# Reading a Polar Surface with an Antibody: A Guided Walk

How does a binder grip a surface made mostly of small, polar side chains? Threonine, serine, asparagine and glycine offer hydrogen-bonding groups but little bulk to press against. Here they sit beside a few greasy residues and a single positive charge. A binder must satisfy the polar groups, find the greasy spots and decide what to do about the arginine.

The target is a C1q domain-containing protein from Cyanophyceae, and the sequence shown may be only one domain of it. The binder is an antibody Fv, a paired VH and VL. Structures and outcomes alike are computed here; nobody has measured binding.

Target sequence: MALYSDLTIPANIDPTPSNNGAITNVTVGTSSQSLIAANPNRQGFSIFNNSNRIVYLGINSSVSATSNYFARIPANGLYEWTLSSIYRGAIFAIANGTNAICQVLETTP

Starting binder, heavy then light chain: VH: EVQLVESGGGLVQPGGSLRLSCAASEFTVSSYDMSWVRQAPGKGLEWVSVIYEKGFIYYADSVKGRFTISRDSSKNTLYLQMNSLRAEDTAVYYCARMNSNDEDHYWGQGTLVTVSS VL: DIQMTQPPSPLFASVGDRVTITCRASQSIYNELAWYQQKPGKAPKLLIYKASNLKSGVPSRFSGSGSETEFTLTISSLQPDDFATYYCQQYWDEPFTFGQGTKVEIK

A model of the two together, with the target as the first chain:
Amino acid sequence: MALYSDLTIPANIDPTPSNNGAITNVTVGTSSQSLIAANPNRQGFSIFNNSNRIVYLGINSSVSATSNYFARIPANGLYEWTLSSIYRGAIFAIANGTNAICQVLETTP
Amino acid sequence: EVQLVESGGGLVQPGGSLRLSCAASEFTVSSYDMSWVRQAPGKGLEWVSVIYEKGFIYYADSVKGRFTISRDSSKNTLYLQMNSLRAEDTAVYYCARMNSNDEDHYWGQGTLVTVSS
Amino acid sequence: DIQMTQPPSPLFASVGDRVTITCRASQSIYNELAWYQQKPGKAPKLLIYKASNLKSGVPSRFSGSGSETEFTLTISSLQPDDFATYYCQQYWDEPFTFGQGTKVEIK
């Protein structure tokens, strides 16, 4: 007798919806600063650089224009996280001049 | 008390060079945004250059390519190297510590640069 | 470059007058504007930062207002010590340009 019991754990093939979003404006200057706080519930984020500056993104306060950045956002540029796993830690930023207004979207369930 | 003292001004011929120094006390120059501002005799203020705390540097178009801002942490001094000087560079040169977000703006007394044959 | 425009000099006034000096930016600088006072032979002195914040130690007769492109320095009751030249400066974007200056002279 071939007994097959289905012990598979049901996979959630419907992604959790992003039912909530927050939009914040953060002014980035020439010293590194937190842009987005760590959030274990984050499902997505984007950053629009509403300035004529270059904005450098990092994962801690060591971000600089020469190192420890994972992205450069040009003037009027948009950054969207595109990797399959969303990064939920803090995001830090520094700009190459004062008054880099960054418009940040963060989504949650 | 915070003080900024400029030196190195003087008379120079067109095409000549000078280096201005700005000695700081009661703070470390490399920990703050530092600027040069000039004022031609009888004229208004003109921003010349900034070096940000993190090392970003900008110049006014009128001096770009001829002037170089720098700093030396061991001497706690801001510098302005001025090359290819022209008559229109004649001015009192001020060094300043400025921060757009607070009231802690400090200016030196200025040093006169005269560019004349 | 952001152009900063102040009214023509000189501005004639008497002790006790309310004096208003305007400054116009060629594009929005939000509130990134400073006002300076300068007397002959002296370095400029900061009066107002962030358009409306009075520097500590500056007399309360000085005030600043405005945002975006239109800014005003007001001296509510002019004193003898207030005869000087006044500059606005934007620090929104490099070059951090100044207005031409407005000299307040005795009437």
């Amino acid at each position: 007798m071939a007994l097959y019991s289905d012990l598979t754990i049901p996979a959630n093939i419907d992604p959790t919806p992003s039912n909530n979003g927050a939009i914040t404006n953060v002014t980035v200057g020439t010293s590194s600063q937190s842009l987005i706080a760590a959030n274990p519930n984050r499902q997505g984020f984007s950053i629009f650089n509403n300035s004529n500056r270059i904005v450098y993104l990092g994962i801690n306060s060591s971000v600089s224009a020469t190192s420890n950045y994972f992205a450069r956002i040009p003037a009027n540029g948009l950054y969207e996280w595109t990797l399959s796993s969303i990064y939920r830690g803090a995001i830090f930023a520094i700009a190459n001049g004062t008054n880099a207004i960054c418009q940040v979207l963060e989504t949650t369930p | 008390e915070v003080q900024l003292v400029e030196s190195g001004g003087g008379l120079v011929q067109p095409g000549g060079s000078l280096r201005l120094s700005c000695a700081a006390s009661e703070f470390t120059v490399s920990s703050y945004d530092m600027s040069w501002v000039r004022q031609a005799p009888g004229k208004g203020l003109e921003w010349v250059s900034v070096i940000y705390e993190k090392g970003f540097i900008y110049y006014a178009d009128s001096v770009k390519g001829r002037f170089t801002i720098s700093r030396d942490s061991s001497k706690n001094t801001l510098y302005l190297q001025m090359n290819s000087l022209r008559a229109e560079d004649t001015a009192v040169y001020y060094c300043a510590r400025m921060n757009s977000n607070d009231e802690d703006h400090y200016w030196g007394q200025g040093t006169l640069v005269t560019v004349s044959s | 470059d952001i152009q900063m425009t102040q009214p023509p000099s000189p501005l004639f006034a008497s002790v006790g007058d309310r004096v208003t000096i305007t400054c116009r930016a060629s594009q929005s600088i939000y509130n990134e504007l400073a006002w300076y006072q300068q007397k002959p032979g002296k370095a400029p002195k900061l009066l107002i930062y962030k358009a409306s914040n009075l520097k500590s130690g500056v007399p309360s007769r000085f005030s600043g207002s405005g945002s975006e492109t239109e800014f005003t320095l007001t001296i509510s009751s002019l004193q003898p010590d207030d005869f000087a030249t006044y500059y606005c400066q934007q620090y929104w974007d490099e070059p951090f340009t100044f207005g031409q200056g407005t000299k307040v002279e005795i009437k």

Binder residues carry the prefix H: or L: and are numbered sequentially along each chain; residues without a prefix belong to the target. The site combines I94, A95 and I101 on strands with T30, S31, N52, R53, A65, N96, G97, T98 and N99 in loops. The starting binder is the first template, and the model gives no trustworthy pose for it, so its contacts are unknown.

## 1. L:E94D

Give a verdict on L:E94D, a change in CDR-L3: tighter, looser or the same? With no reliable pose, we can't say what L:E94 touches.

Prediction: looser. The template stays as it is. The candidate has no reliable pose either. Aspartate keeps the negative charge but is one carbon shorter, so reach may matter here; that is an inference from chemistry, not from a contact.

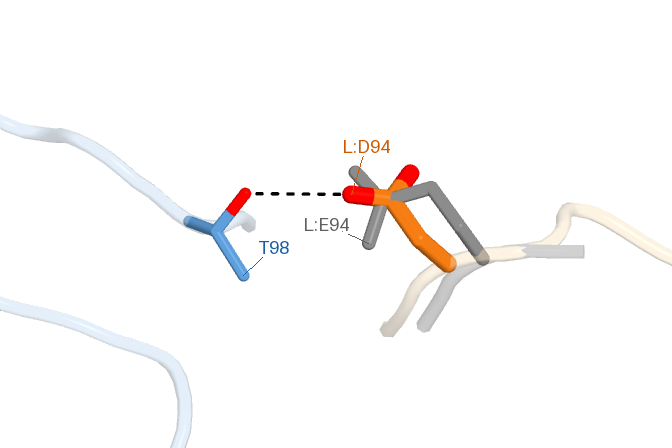
L:E94D with target residue T98; old side chain gray, new one orange, target blue, with the old binder laid onto the new pose. These views use one predicted model apiece and draw its polar contacts as dashes; only those that persist from model to model count as bonds in the text.

## 2. H:F56N

Suppose the H:F56N candidate is built. Would it beat the template? H:F56 sits in CDR-H2, and its partners are still unknown.

Prediction: probably not; it would fall short, and the template is kept. No dependable pose emerges for H:N56. The change swaps a large aromatic ring for a small polar amide, so lost greasy surface is a plausible cause.

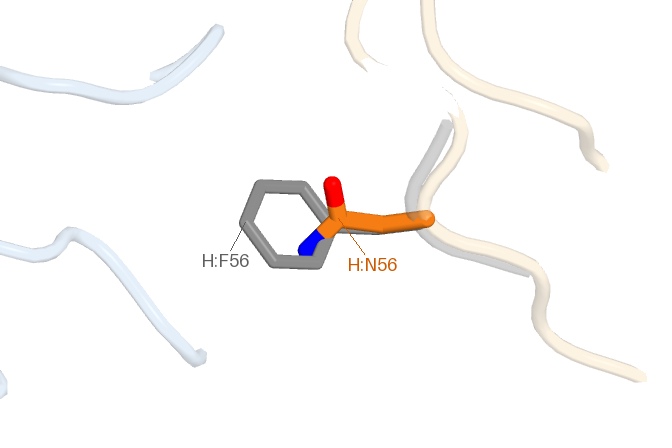
H:F56N, with the old binder laid onto the new pose; no target residue is close enough to be drawn.

## 3. L:Y30M

Would L:Y30M hurt how this binder holds the target? The tyrosine lies in CDR-L1, and the template's pose is too uncertain to assign it a contact.

Prediction: no, likely no real effect. The template is unchanged. The new methionine makes no lasting contact with the target, which suggests that this position contributes little.

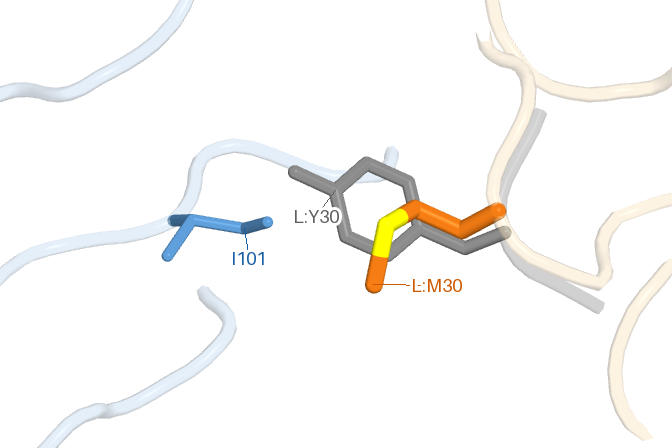
L:Y30M with target residue I101.

## 4. L:E94P

We return to CDR-L3. Should L:E94P be considered a gain-of-binding change? The glutamate's contacts remain unresolved in this template.

Prediction: no, it loses binding, so the template stands. The proline candidate also lacks a reliable pose. Proline brings neither the charge nor the hydrogen-bonding side chain of glutamate, which may explain the loss.

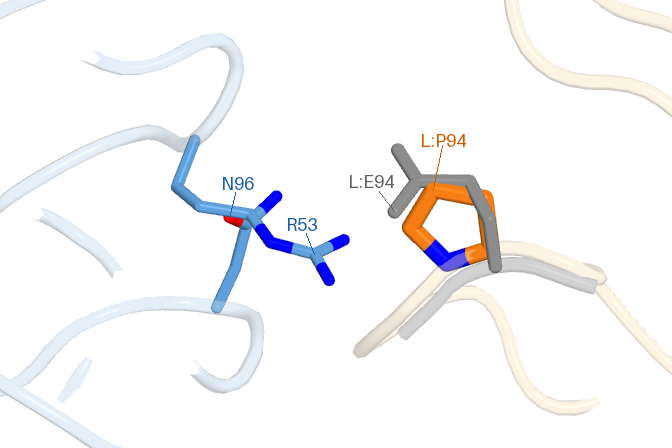
L:E94P with target residues R53 and N96, the old binder laid onto the new pose.

## 5. L:F96L

If we introduce L:F96L, does binding go down? This phenylalanine is near the end of CDR-L3, and what it meets on the target is not yet clear.

Prediction: yes, it drops. We keep the template. L:L96 has no dependable pose to examine. Leucine is still greasy but has no aromatic ring, so the ring itself may be what counts.

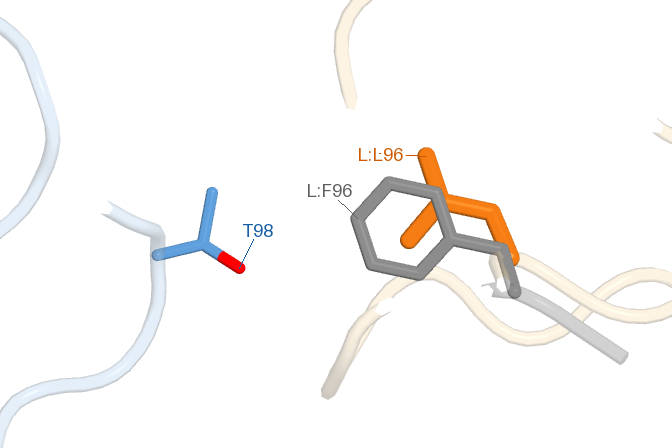
L:F96L with target residue T98.

## 6. H:Y52I

What is your verdict on H:Y52I: tighter, looser or no different? H:Y52 belongs to CDR-H2, and the template's uncertain pose hides its role.

Prediction: looser, and the change is not carried forward. The isoleucine can't be placed with confidence. It lacks both the ring and the polar hydroxyl of tyrosine, a reasonable suspect beside so polar a surface.

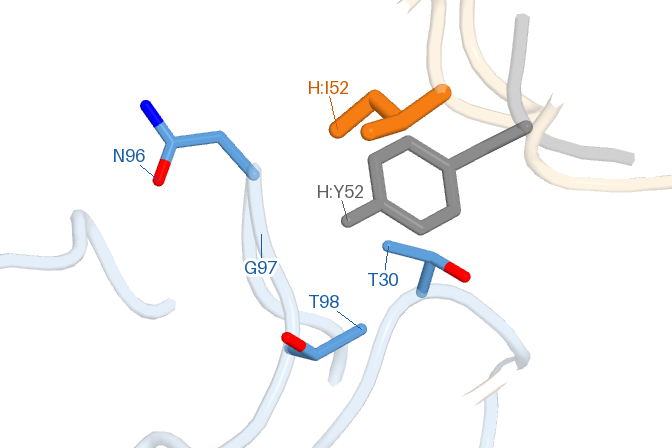
H:Y52I with target residues T30, N96, G97 and T98.

## 7. H:Y58M

Now take H:Y58M, toward the end of CDR-H2. If it were made, would it outdo the template? Again, no contact can be assigned to the tyrosine.

Prediction: probably not; it falls short. The template remains in place, and the candidate's pose is no clearer. Methionine can fill space, but it doesn't replace tyrosine's hydroxyl, so a missing polar partner is one possible reason.

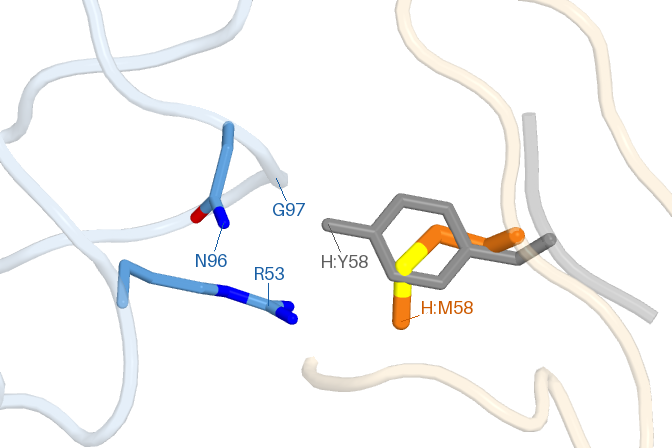
H:Y58M with target residues R53, N96 and G97.

## 8. H:Y52N

If isoleucine is too greasy for position 52, is a polar residue better? Would H:Y52N hurt binding? The old tyrosine's contacts are still unknown.

Prediction: yes, it's expected to hurt, and the template holds its place. H:N52 has no trustworthy pose. Asparagine is polar but small and has no ring, so polarity alone does not appear to be enough.

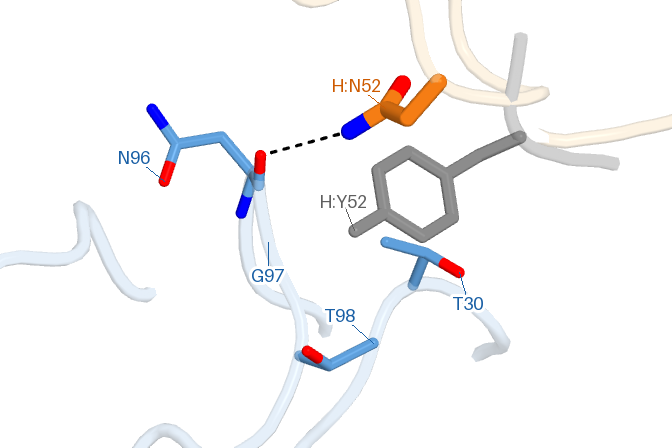
H:Y52N with target residues T30, N96, G97 and T98.

## 9. L:D93H

Should L:D93H, in the middle of CDR-L3, count as a gain-of-binding change? The aspartate has no assigned contact, though the target does have an arginine at this site.

Prediction: yes, it gains binding, and L:H93 joins the template. The histidine now rests against R53. Losing a negative charge near an arginine might look costly, so charge does not explain the gain; the larger aromatic surface of histidine may.

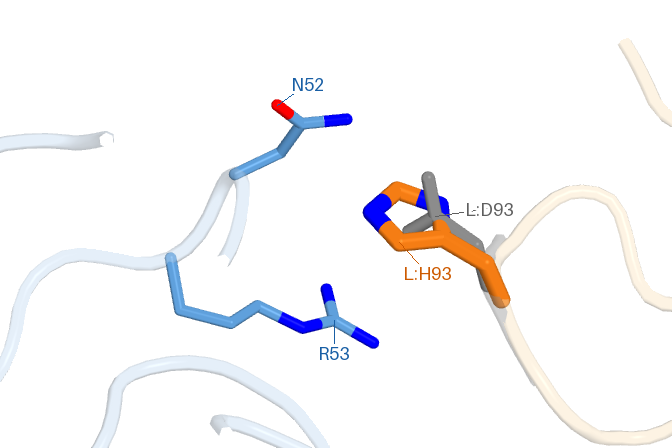
L:D93H with target residues N52 and R53.

## 10. H:Y52H

With L:H93 in the template, H:Y52 can be seen against T30, G97 and T98. If we introduce H:Y52H, does binding go down?

Prediction: no, it goes up, and by a large margin. The candidate becomes the template. H:H52 hydrogen-bonds to T30 and packs against it, but gives up G97 and T98. Elsewhere, H:F56 gains packing on I94, H:Y58 gains packing on G97, and the backbone of L:W92 gains a hydrogen bond to T98, while L:E32 loses N99. Histidine is both aromatic and polar, which may suit T30; the shifts elsewhere may matter just as much.

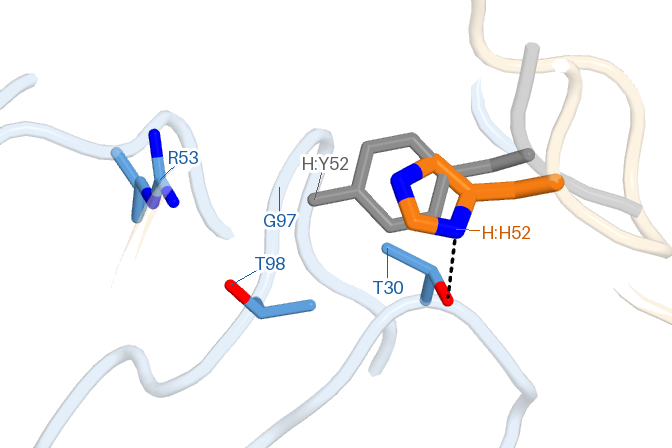
H:Y52H with target residues T30, R53, G97 and T98.

## 11. H:F56L

In this template H:F56 packs against T30, A65, I94, A95 and N96. What is the verdict on H:F56L: tighter, looser or the same?

Prediction: looser, and far so. The change is set aside. The confident pose disappears, leaving no contacts to credit to H:L56. Leucine is greasy too, so greasiness alone seems insufficient; the broad, flat ring is probably needed to cover so many neighbors.

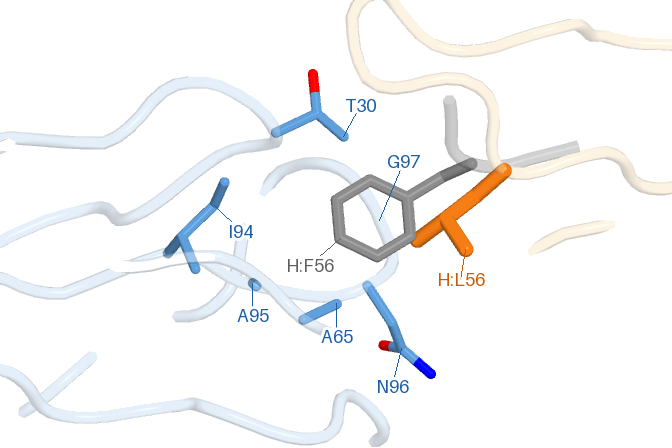
H:F56L with target residues T30, A65, I94, A95, N96 and G97.

## 12. L:F96I

L:F96 now packs against T98. Would an L:F96I candidate, if built, beat the template?

Prediction: probably not; it would fall well short, so the template is retained. Isoleucine leaves the model without a dependable pose. Like leucine at this position, it is greasy but not aromatic, which again points to the ring.

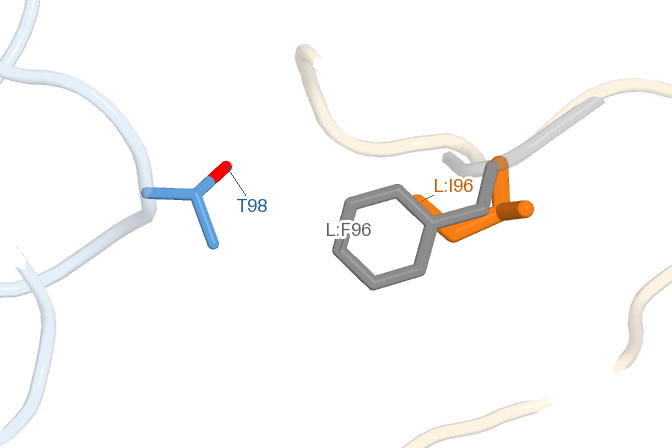
L:F96I with target residue T98, the variant laid onto the earlier design's pose.

## 13. L:E94S

The role of L:E94 is visible now. It forms a salt bridge with R53, hydrogen-bonds to both the side chain and the backbone of T98, and packs on T98. Would L:E94S hurt?

Prediction: yes, it's expected to hurt badly, and the template does not change. No reliable pose survives. Serine can hydrogen-bond, but it is short and uncharged, so it can't replace the salt bridge to R53.

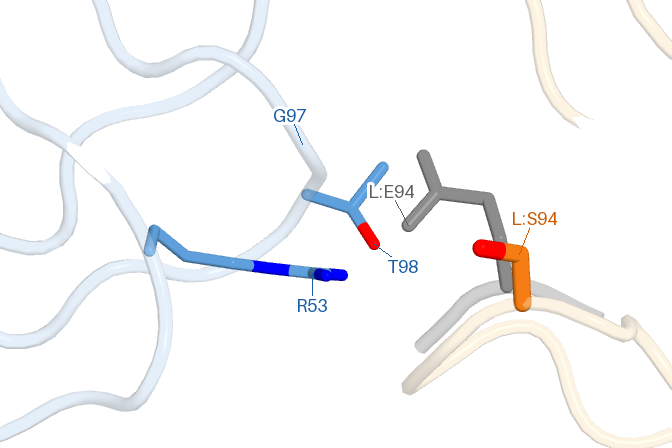
L:E94S with target residues R53, G97 and T98, the variant laid onto the earlier design's pose.

## 14. H:Y58H

H:Y58 hydrogen-bonds to the backbone of N96 and packs on N96 and G97. Should H:Y58H be considered a gain-of-binding change?

Prediction: yes, it gains binding, and H:H58 enters the template. The histidine keeps the hydrogen bond to the N96 backbone but loses the listed packing. Keeping a polar ring may preserve what matters, yet the contacts don't show why the candidate improves on tyrosine.

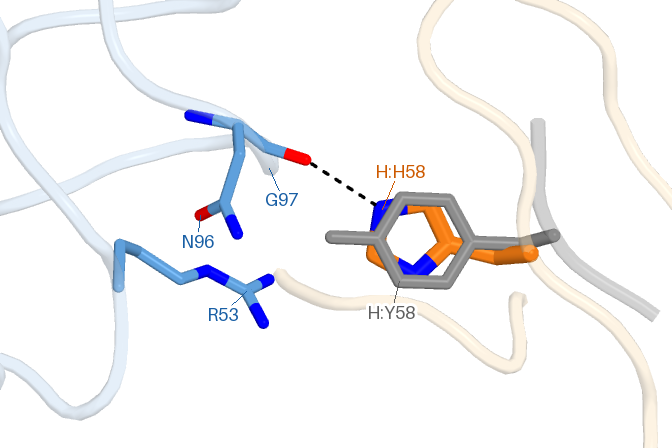
H:Y58H with target residues R53, N96 and G97.

## 15. H:F56P

H:F56 still covers T30, A65, I94, A95 and N96. If we introduce H:F56P, does binding drop?

Prediction: yes, it drops a long way. The template keeps its phenylalanine. With proline, the pose is no longer reliable. Proline is smaller and has no aromatic ring, so it probably can't cover the same patch.

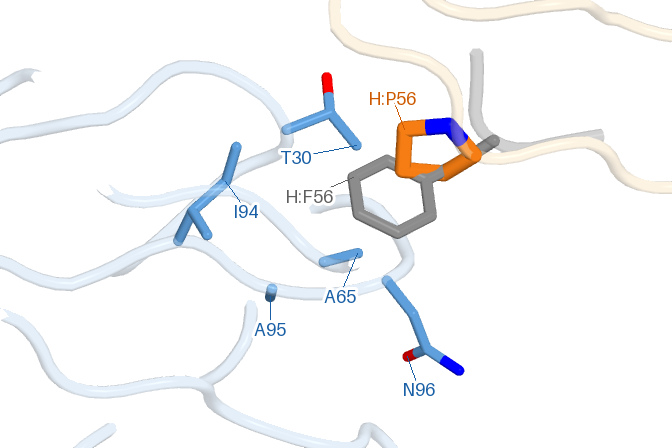
H:F56P with target residues T30, A65, I94, A95 and N96.

## 16. L:Y30T

L:Y30 packs on I101. What is the verdict on L:Y30T: tighter, looser or the same?

Prediction: about the same, so the template is left alone. L:T30 makes no lasting contact with the target. Since the packing on I101 can vanish at no clear cost, it probably adds little.

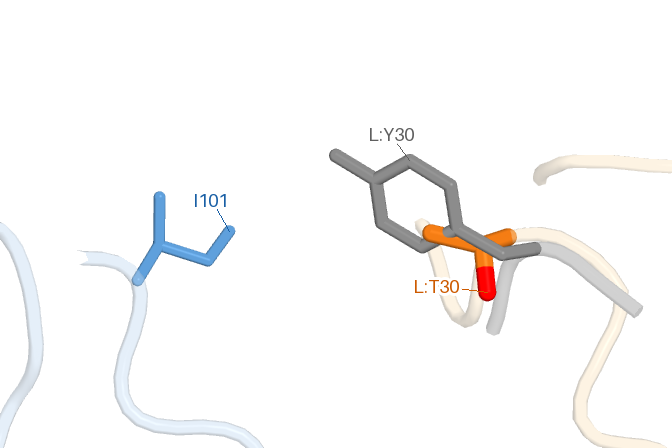
L:Y30T with target residue I101.

## 17. H:F56Q

One more question about the ring on T30, A65, I94, A95 and N96: would the H:F56Q candidate beat the template?

Prediction: probably not; it falls far short and is not adopted. The pose loses its confidence once more. Glutamine has fair length but is polar and not aromatic, a poor match for the greasy part of this patch.

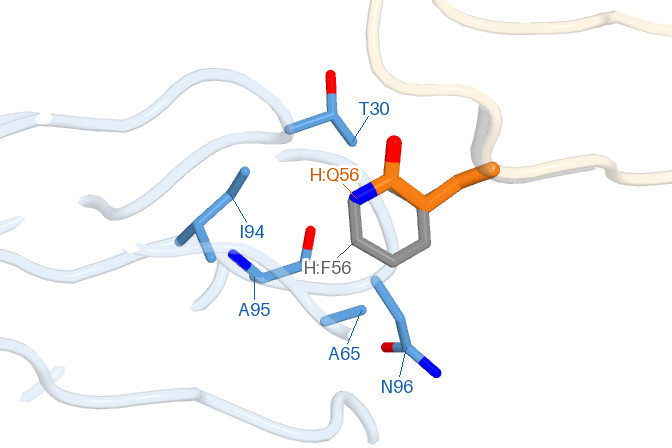
H:F56Q with target residues T30, A65, I94, A95 and N96, the variant laid onto the earlier design's pose.

## The best design

The overall best is the template carrying L:D93H, H:Y52H and H:Y58H. It is predicted to be far better than the starting binder, with a modelled interface of moderate confidence.

Final binder, heavy then light chain: VH: EVQLVESGGGLVQPGGSLRLSCAASEFTVSSYDMSWVRQAPGKGLEWVSVIHEKGFIHYADSVKGRFTISRDSSKNTLYLQMNSLRAEDTAVYYCARMNSNDEDHYWGQGTLVTVSS VL: DIQMTQPPSPLFASVGDRVTITCRASQSIYNELAWYQQKPGKAPKLLIYKASNLKSGVPSRFSGSGSETEFTLTISSLQPDDFATYYCQQYWHEPFTFGQGTKVEIK

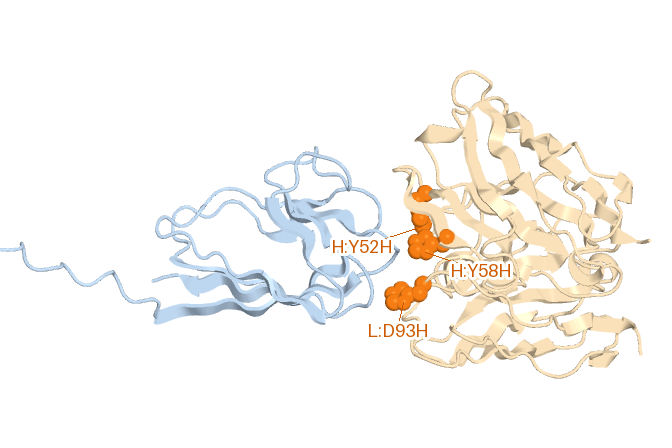
The whole final complex, with the target pale blue, the binder pale orange and the changed side chains as orange spheres.

## What this target wants from a binder

Two loops, CDR-H2 and CDR-L3, carry most of the modelled interface. At H:56 the predictions favor phenylalanine, which covers T30, A65, I94, A95 and N96; asparagine, leucine, proline and glutamine all fall short. At L:96 they favor phenylalanine against T98, over leucine and isoleucine.

At L:94 they favor glutamate, which pairs with R53 and hydrogen-bonds to T98. Aspartate, proline and serine all lose, so both charge and length seem to matter.

Histidine is favored at three positions. H:H52 packs on T30, where isoleucine and asparagine did worse than tyrosine in the earlier template. H:H58 hydrogen-bonds to the N96 backbone, where methionine also lost to tyrosine. L:H93 packs on R53 and N99 and hydrogen-bonds to the backbone of T98 and N99, but only aspartate was compared with it.

L:30 looks tolerant: methionine and threonine both match tyrosine. Other contacts are modelled but untested by any change: H:E53 with S31, H:K54 with S31 and I94, and L:W92 with T98, N99 and I101.

So the predictions favor keeping the aromatic rings at H:56 and L:96, keeping the long acid facing R53, and placing polar rings beside the threonine and asparagine loops. They advise against small or purely aliphatic replacements at H:52 and H:56. The early comparisons deserve extra caution, because they rest on poses the model itself does not trust.